A binder for the HicB-like antitoxin domain protein of the Parcubacteria group faces a mixed surface, where nonpolar side chains and exposed backbone lie among charged residues. The chemical problem is to displace water without leaving polar groups unpaired.

Target sequence: MHKNNNQYFTVFFAKNELNGYTATVPSLPGLVTEGRTLEEATKMVRDAIKCYIGGLKKAKEKIFQETEVGSFRIAVSV

Starting 70-residue minibinder: MKKYSAKKILKVLEALLDMAEKGELPPSMTSFLRNAPRLVKKEDPEEYKKNKKKRKERMKKLPGYKKYFN

This is the structural model for those sequences.
């Protein structure tokens, strides 16, 4: 078995006006893609991330990694 | 900070235009190609205007241009 040295990216999915999903990636500004289902949007964003990183490498830009990313669940009385 | 993001977005766009001119742009990046200039124009009009004419001419010459801007 080879070692897995994956780089991880946080992805946000939002239901869009076509009842599909739009995927965005906070660490990759402007990256947006869509899928008709969550599964398709996940596949599309994975491919989009690879392409975006390739574009950054071609432009000789450093790939910024998520080093301090946190999330909190905040309870609000409504 | 949005000025920094705009420069990076446009640099990625330029690299992807190189791919698109060769017919190698994956479908997953079609929305980026369409949306990135709009985002930069809205968030950083000054950066958007740099090389705007050259970018638009490159995009108009892309094989299958309409699939990106329909």

All structures and binding effects described here are computed, not measured. Mutations are always in the binder, and each trial is compared with the parent sequence, the best design so far.

Trial 1 makes A15I/R38K. In helix 1, A15 rests against target G55 and K58, while R38 has no steady partner. The prediction is essentially unchanged, and the parent sequence stays. Isoleucine reaches the same residues as alanine, and gains and losses elsewhere may cancel.

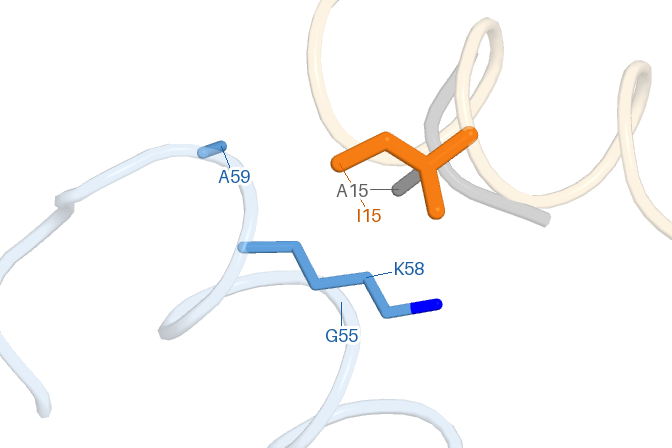
A15I beside target G55, K58 and A59, with the old side chain gray, the new one orange and target residues blue. In every panel, a dashed line is a polar contact in that particular model; the text goes by what most predictions agree on, which may be fewer bonds.

Trial 2, M1G/S31V, changes the free first residue and a helix 2 serine that touches target V32 and hydrogen-bonds to target E34. The pair comes out ahead in the prediction and is kept. Valine trades the hydrogen bond for packing against both residues, though neither mutation can be credited alone.

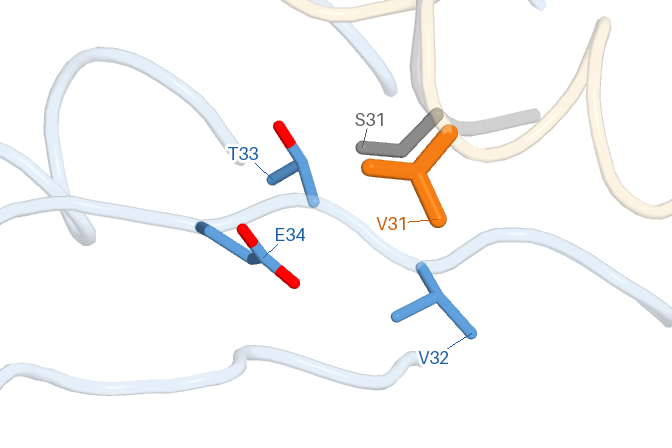
S31V beside target V32, T33 and E34.

Trial 3 combines K8Q/L16F/V31S/L39V. K8 lies on target L56 and V31 on target V32 and E34, while L16 and L39 graze target C51 and G30, respectively. The set is expected to enhance affinity and is carried forward. Q8 hydrogen-bonds to target E61, and F16 covers target C51, Y52 and G55; S31 still meets target V32, and V39 stays marginal. The added burial and hydrogen bond plausibly both contribute.

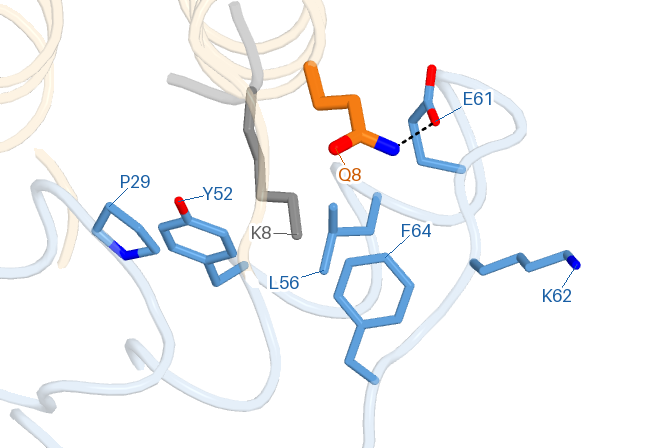
K8Q among target L56, E61 and F64.

Trial 4, Q8D/F32L, replaces the glutamine bonded to target E61 and a helix 2 ring lying on target G30 and Y52. The variant is expected to be a weaker binder and is dropped. Aspartate puts a like charge near target E61, which probably repels it. Leucine keeps the ring's neighbors but may cover them less well.

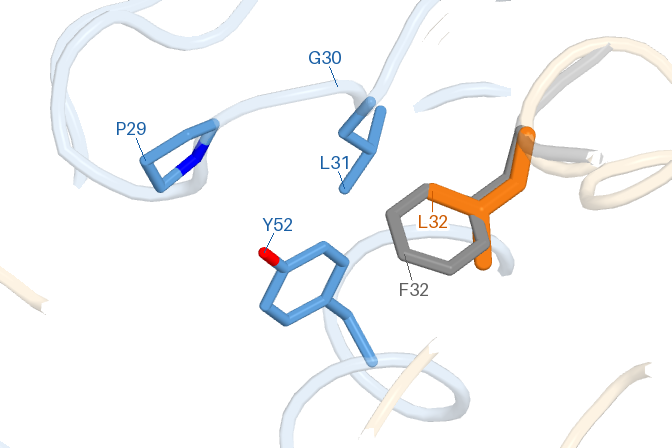
F32L beside target G30, L31 and Y52.

Trial 5 introduces G1A/K2Q/M29F/S31W. G1 brushes target T67, K2 touches target F64, M29 sits on target A48 and C51, and S31 meets target V32. This design comes out far behind in the prediction and is discarded. No reliable bound arrangement emerges, so crowding by the new rings is only a conjecture.

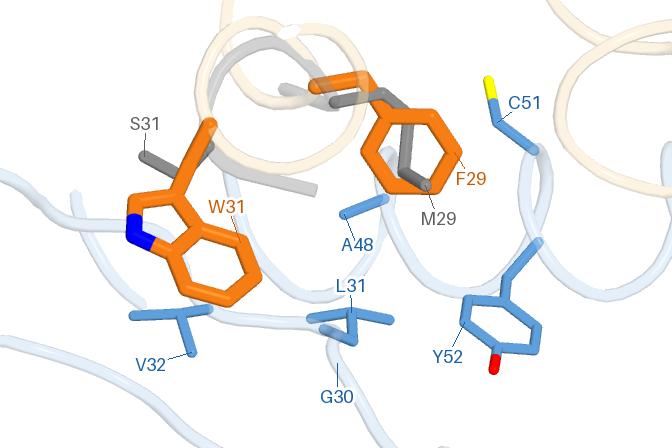
M29F/S31W with target V32, A48, C51 and Y52.

In trial 6, N35S/N51E, the first asparagine lies against target G30 and V32, and the second occupies a loop without lasting target contact. A stronger binder is expected, and both mutations are retained. S35 hydrogen-bonds to the backbone of target G30, while E51 remains free. Binder S28 and S31 also gain hydrogen bonds, suggesting that the shorter side chain lets helix 2 settle better.

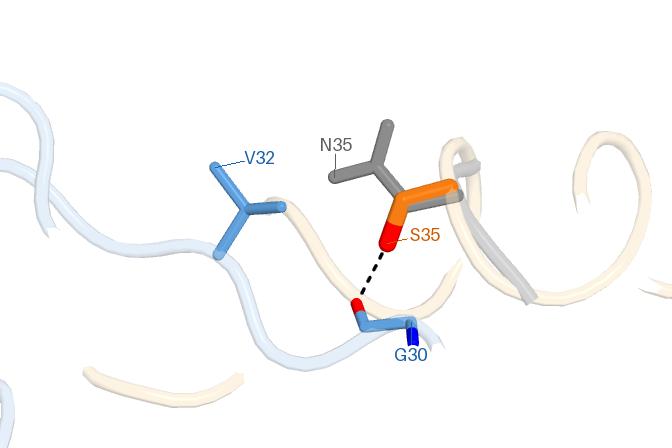
N35S beside target G30 and V32.

Trial 7 makes Y4D/F32H. From the N-terminal loop, Y4 contacts target P29, L56 and F64 and hydrogen-bonds to the backbone of the last; F32 covers target G30 and Y52. The mutations are expected to reduce affinity sharply and are rejected. Aspartate holds none of the tyrosine's contacts, and histidine places a more polar ring against the same partners as F32. Both probably sacrifice nonpolar burial.

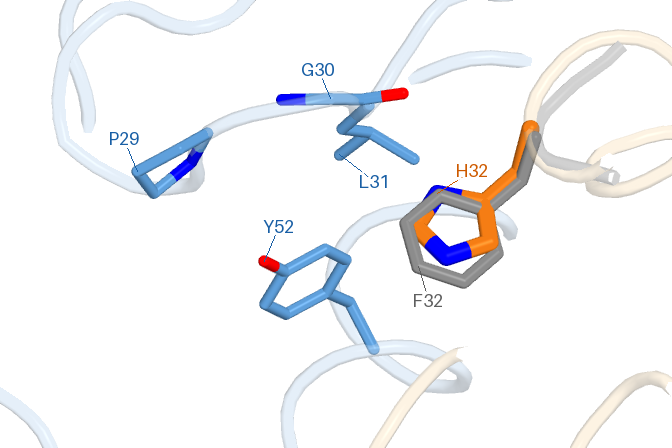
F32H beside target P29, G30 and Y52.

Trial 8, F32Y/A36L, alters the same ring on target G30 and Y52, along with an alanine that skims target G30. The pair falls far behind in the prediction and is set aside. Y32 hydrogen-bonds to the backbone of target A48, and L36 reaches target G30 and Y52. Yet binder V12 and F16 lose their hold on target Y52, so the added bulk may displace existing packing.

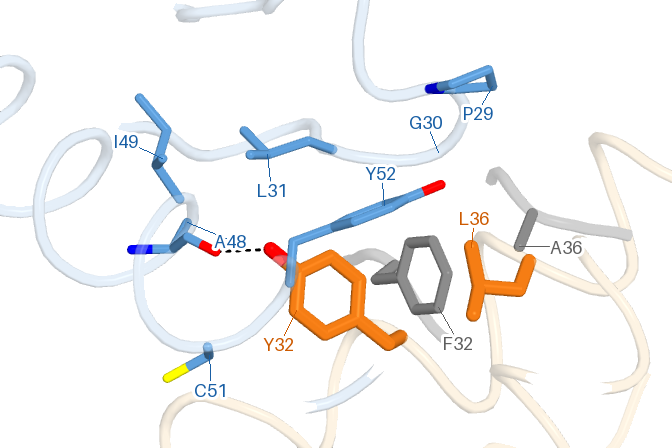
F32Y/A36L among target G30, L31, A48 and Y52.

Trial 9, K11V/F32W, removes a salt bridge to target E61 and enlarges the ring over target G30 and Y52. A much weaker binder is expected, and the parent sequence stands. The complex cannot be modelled with confidence, leaving an oversized ring and the lost charge pair as possible causes.

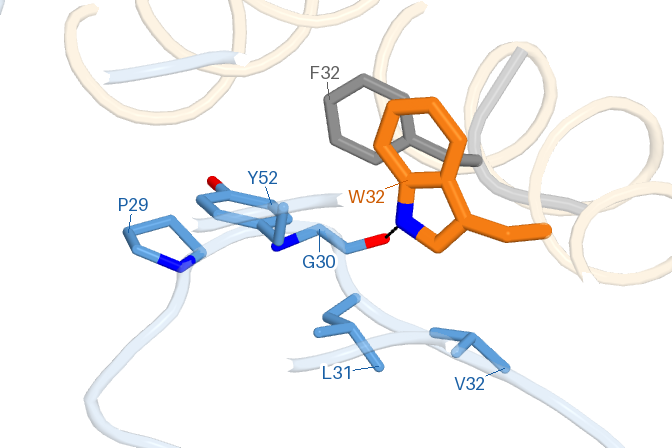
F32W with target G30, V32 and Y52.

Trial 10 tests I9L/S31V, where I9 leans on target P29 and S31 touches target V32 and bonds to target E34. It comes out behind in the prediction and is not kept. Leucine still meets target P29, but valine gives up the hydrogen bond. Since S31V accompanied a gain in trial 2, leucine or the changed surroundings may be responsible.

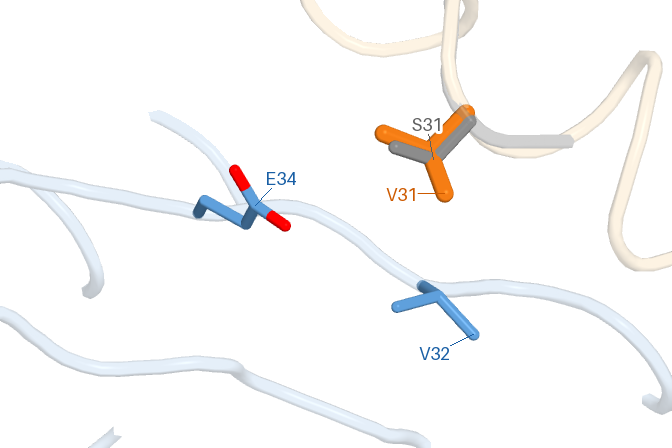
S31V beside target V32 and E34.

Trial 11, Q8E/M29S, replaces the amide paired with target E61 and the methionine spanning target A48 and C51. It is expected to reduce affinity greatly and is dropped. Glutamate sets like charges together, serine no longer reaches target A48, and neighboring binder S28 loses its hydrogen bonds. Repulsion and looser packing probably compound each other.

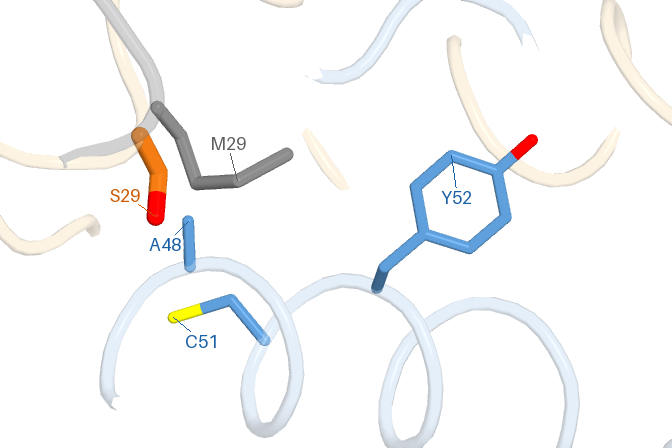
M29S beside target A48, C51 and Y52.

Trial 12 makes A15V/S31G. A15 now only grazes target K58, while S31 engages target V32 and E34. The variant comes out ahead in the prediction and becomes the parent sequence. Valine fits against target K58 and A59, whereas glycine keeps only faint contacts. Better packing at position 15 may outweigh the lost hydrogen bond, although the larger isoleucine brought no evident gain in trial 1.

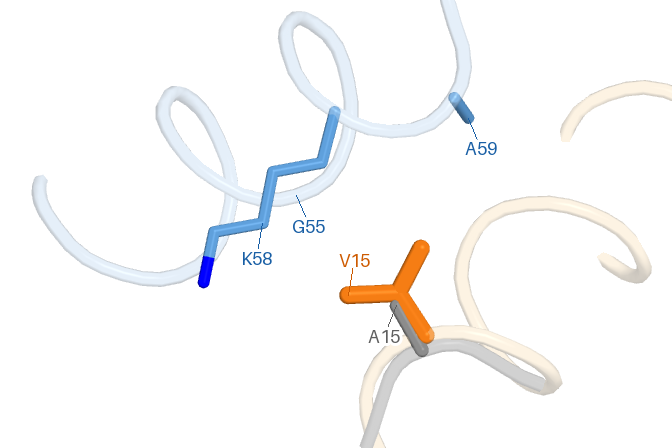
A15V beside target G55, K58 and A59.

Trial 13, I9L/A36I, changes the isoleucine on target P29 and the alanine at the edge of target G30. The expected result is a weaker binder, so neither is adopted. L9 retains target P29, and I36 makes only glancing contact. These contacts do not explain the loss, though both trials containing I9L fall behind.

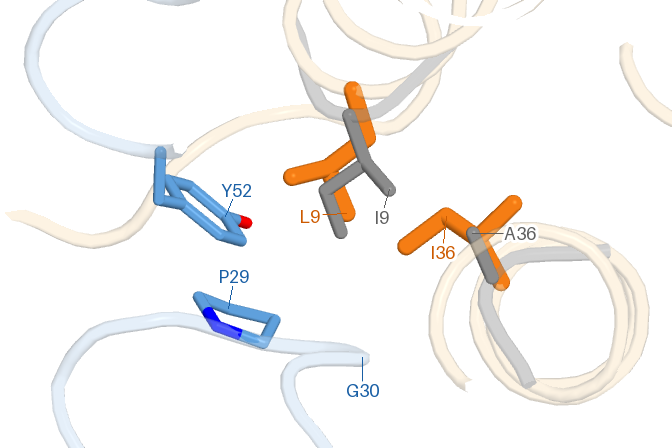
I9L/A36I with target P29, G30 and Y52.

Trial 14 combines Q8R/I9P/F16Y/F32Y. Q8 bonds to target E61, I9 touches target P29, and the phenylalanines share target Y52. The design lands far behind in the prediction and is discarded. R8 packs against target E61 without the hydrogen bond, Y16 bonds to the backbone of target C51 but leaves target Y52, and Y32 keeps its predecessor's neighbors. P9 makes little contact and may distort helix 1, but the effects cannot be separated.

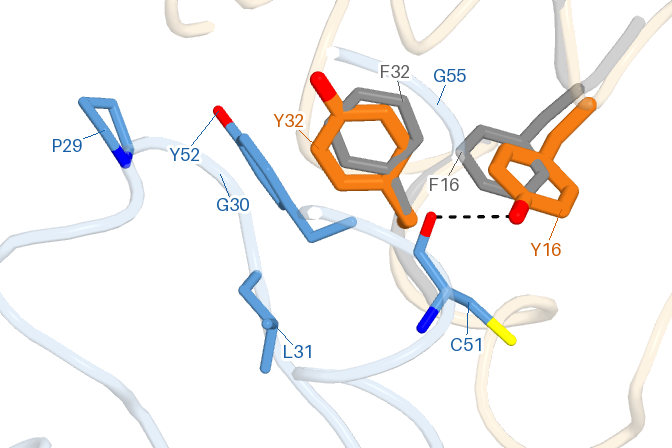
F16Y/F32Y among target G30, C51, Y52 and G55.

Trial 15, F16H/P26M, exchanges the ring on target C51, Y52 and G55 and a loop proline on target C51. It comes out about level in the prediction, leaving the parent sequence in place. Both new residues touch target C51, and histidine's hydrogen bond to that residue's backbone may offset its narrower packing.

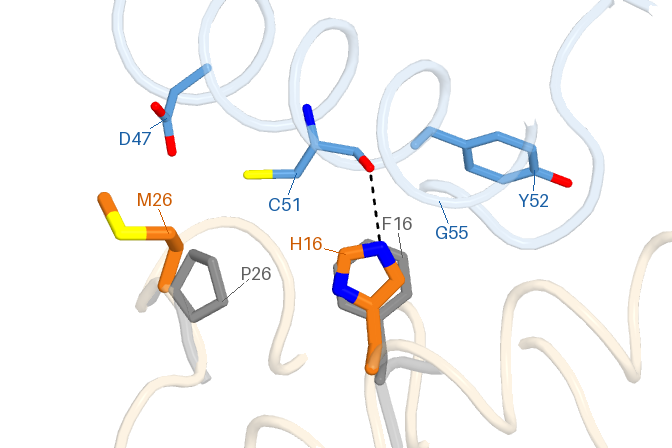
F16H/P26M with target D47, C51, Y52 and G55.

Trial 16, V15G/M29A, trims the valine on target K58 and A59 and the methionine on target A48 and C51. This is expected to reduce affinity and is not retained. Glycine has no steady contact and alanine reaches only target C51, so lost nonpolar packing is the likely cause.

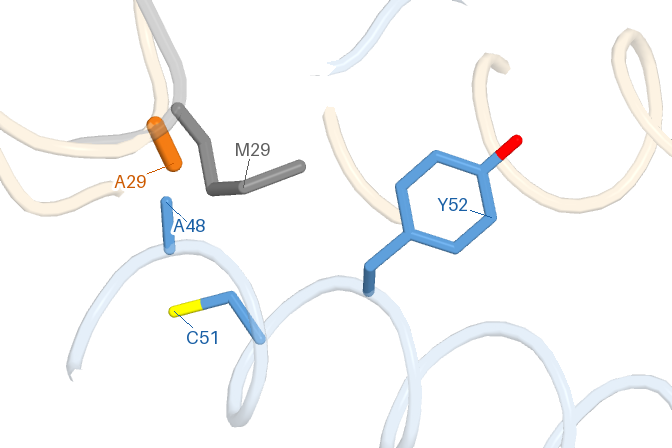
M29A beside target A48, C51 and Y52.

The best design is that of trial 12, carrying M1G/K8Q/A15V/L16F/S31G/N35S/L39V/N51E. It comes out far ahead of the start in the prediction, with a confidently modelled interface.

Final sequence: GKKYSAKQILKVLEVFLDMAEKGELPPSMTGFLRSAPRVVKKEDPEEYKKEKKKRKERMKKLPGYKKYFN

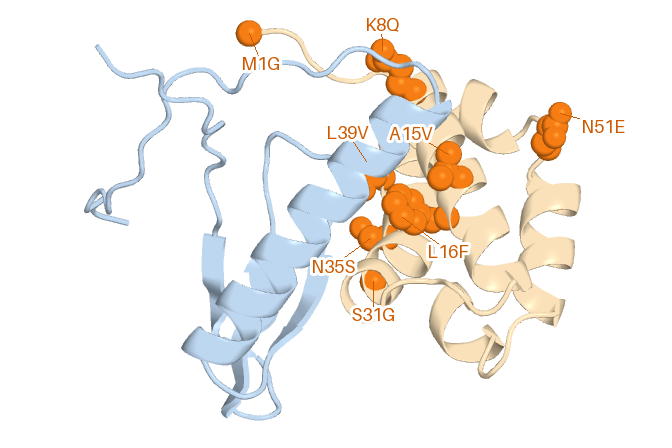
The final complex, with the target pale blue, the binder pale orange and side chains that differ from the start as orange spheres.

The predictions favor a nonpolar core in which binder V12, F16 and F32 surround target Y52, with M29 long enough to span target A48 and C51. Phenylalanine appears preferred at position 32, since every design replacing it falls behind, though always with other mutations present; position 16 may tolerate histidine. Around this core they favor Y4 against target P29, L56 and F64, isoleucine at 9 and valine at 15. The favored polar contacts pair Q8 and K11 with target E61, S28 with target D47, and S35 with the backbone of target G30, while position 31 can do without a side chain. The predictions argue against acids at 4 or 8, proline at 9, short side chains at 29, and added bulk at 32 and 36.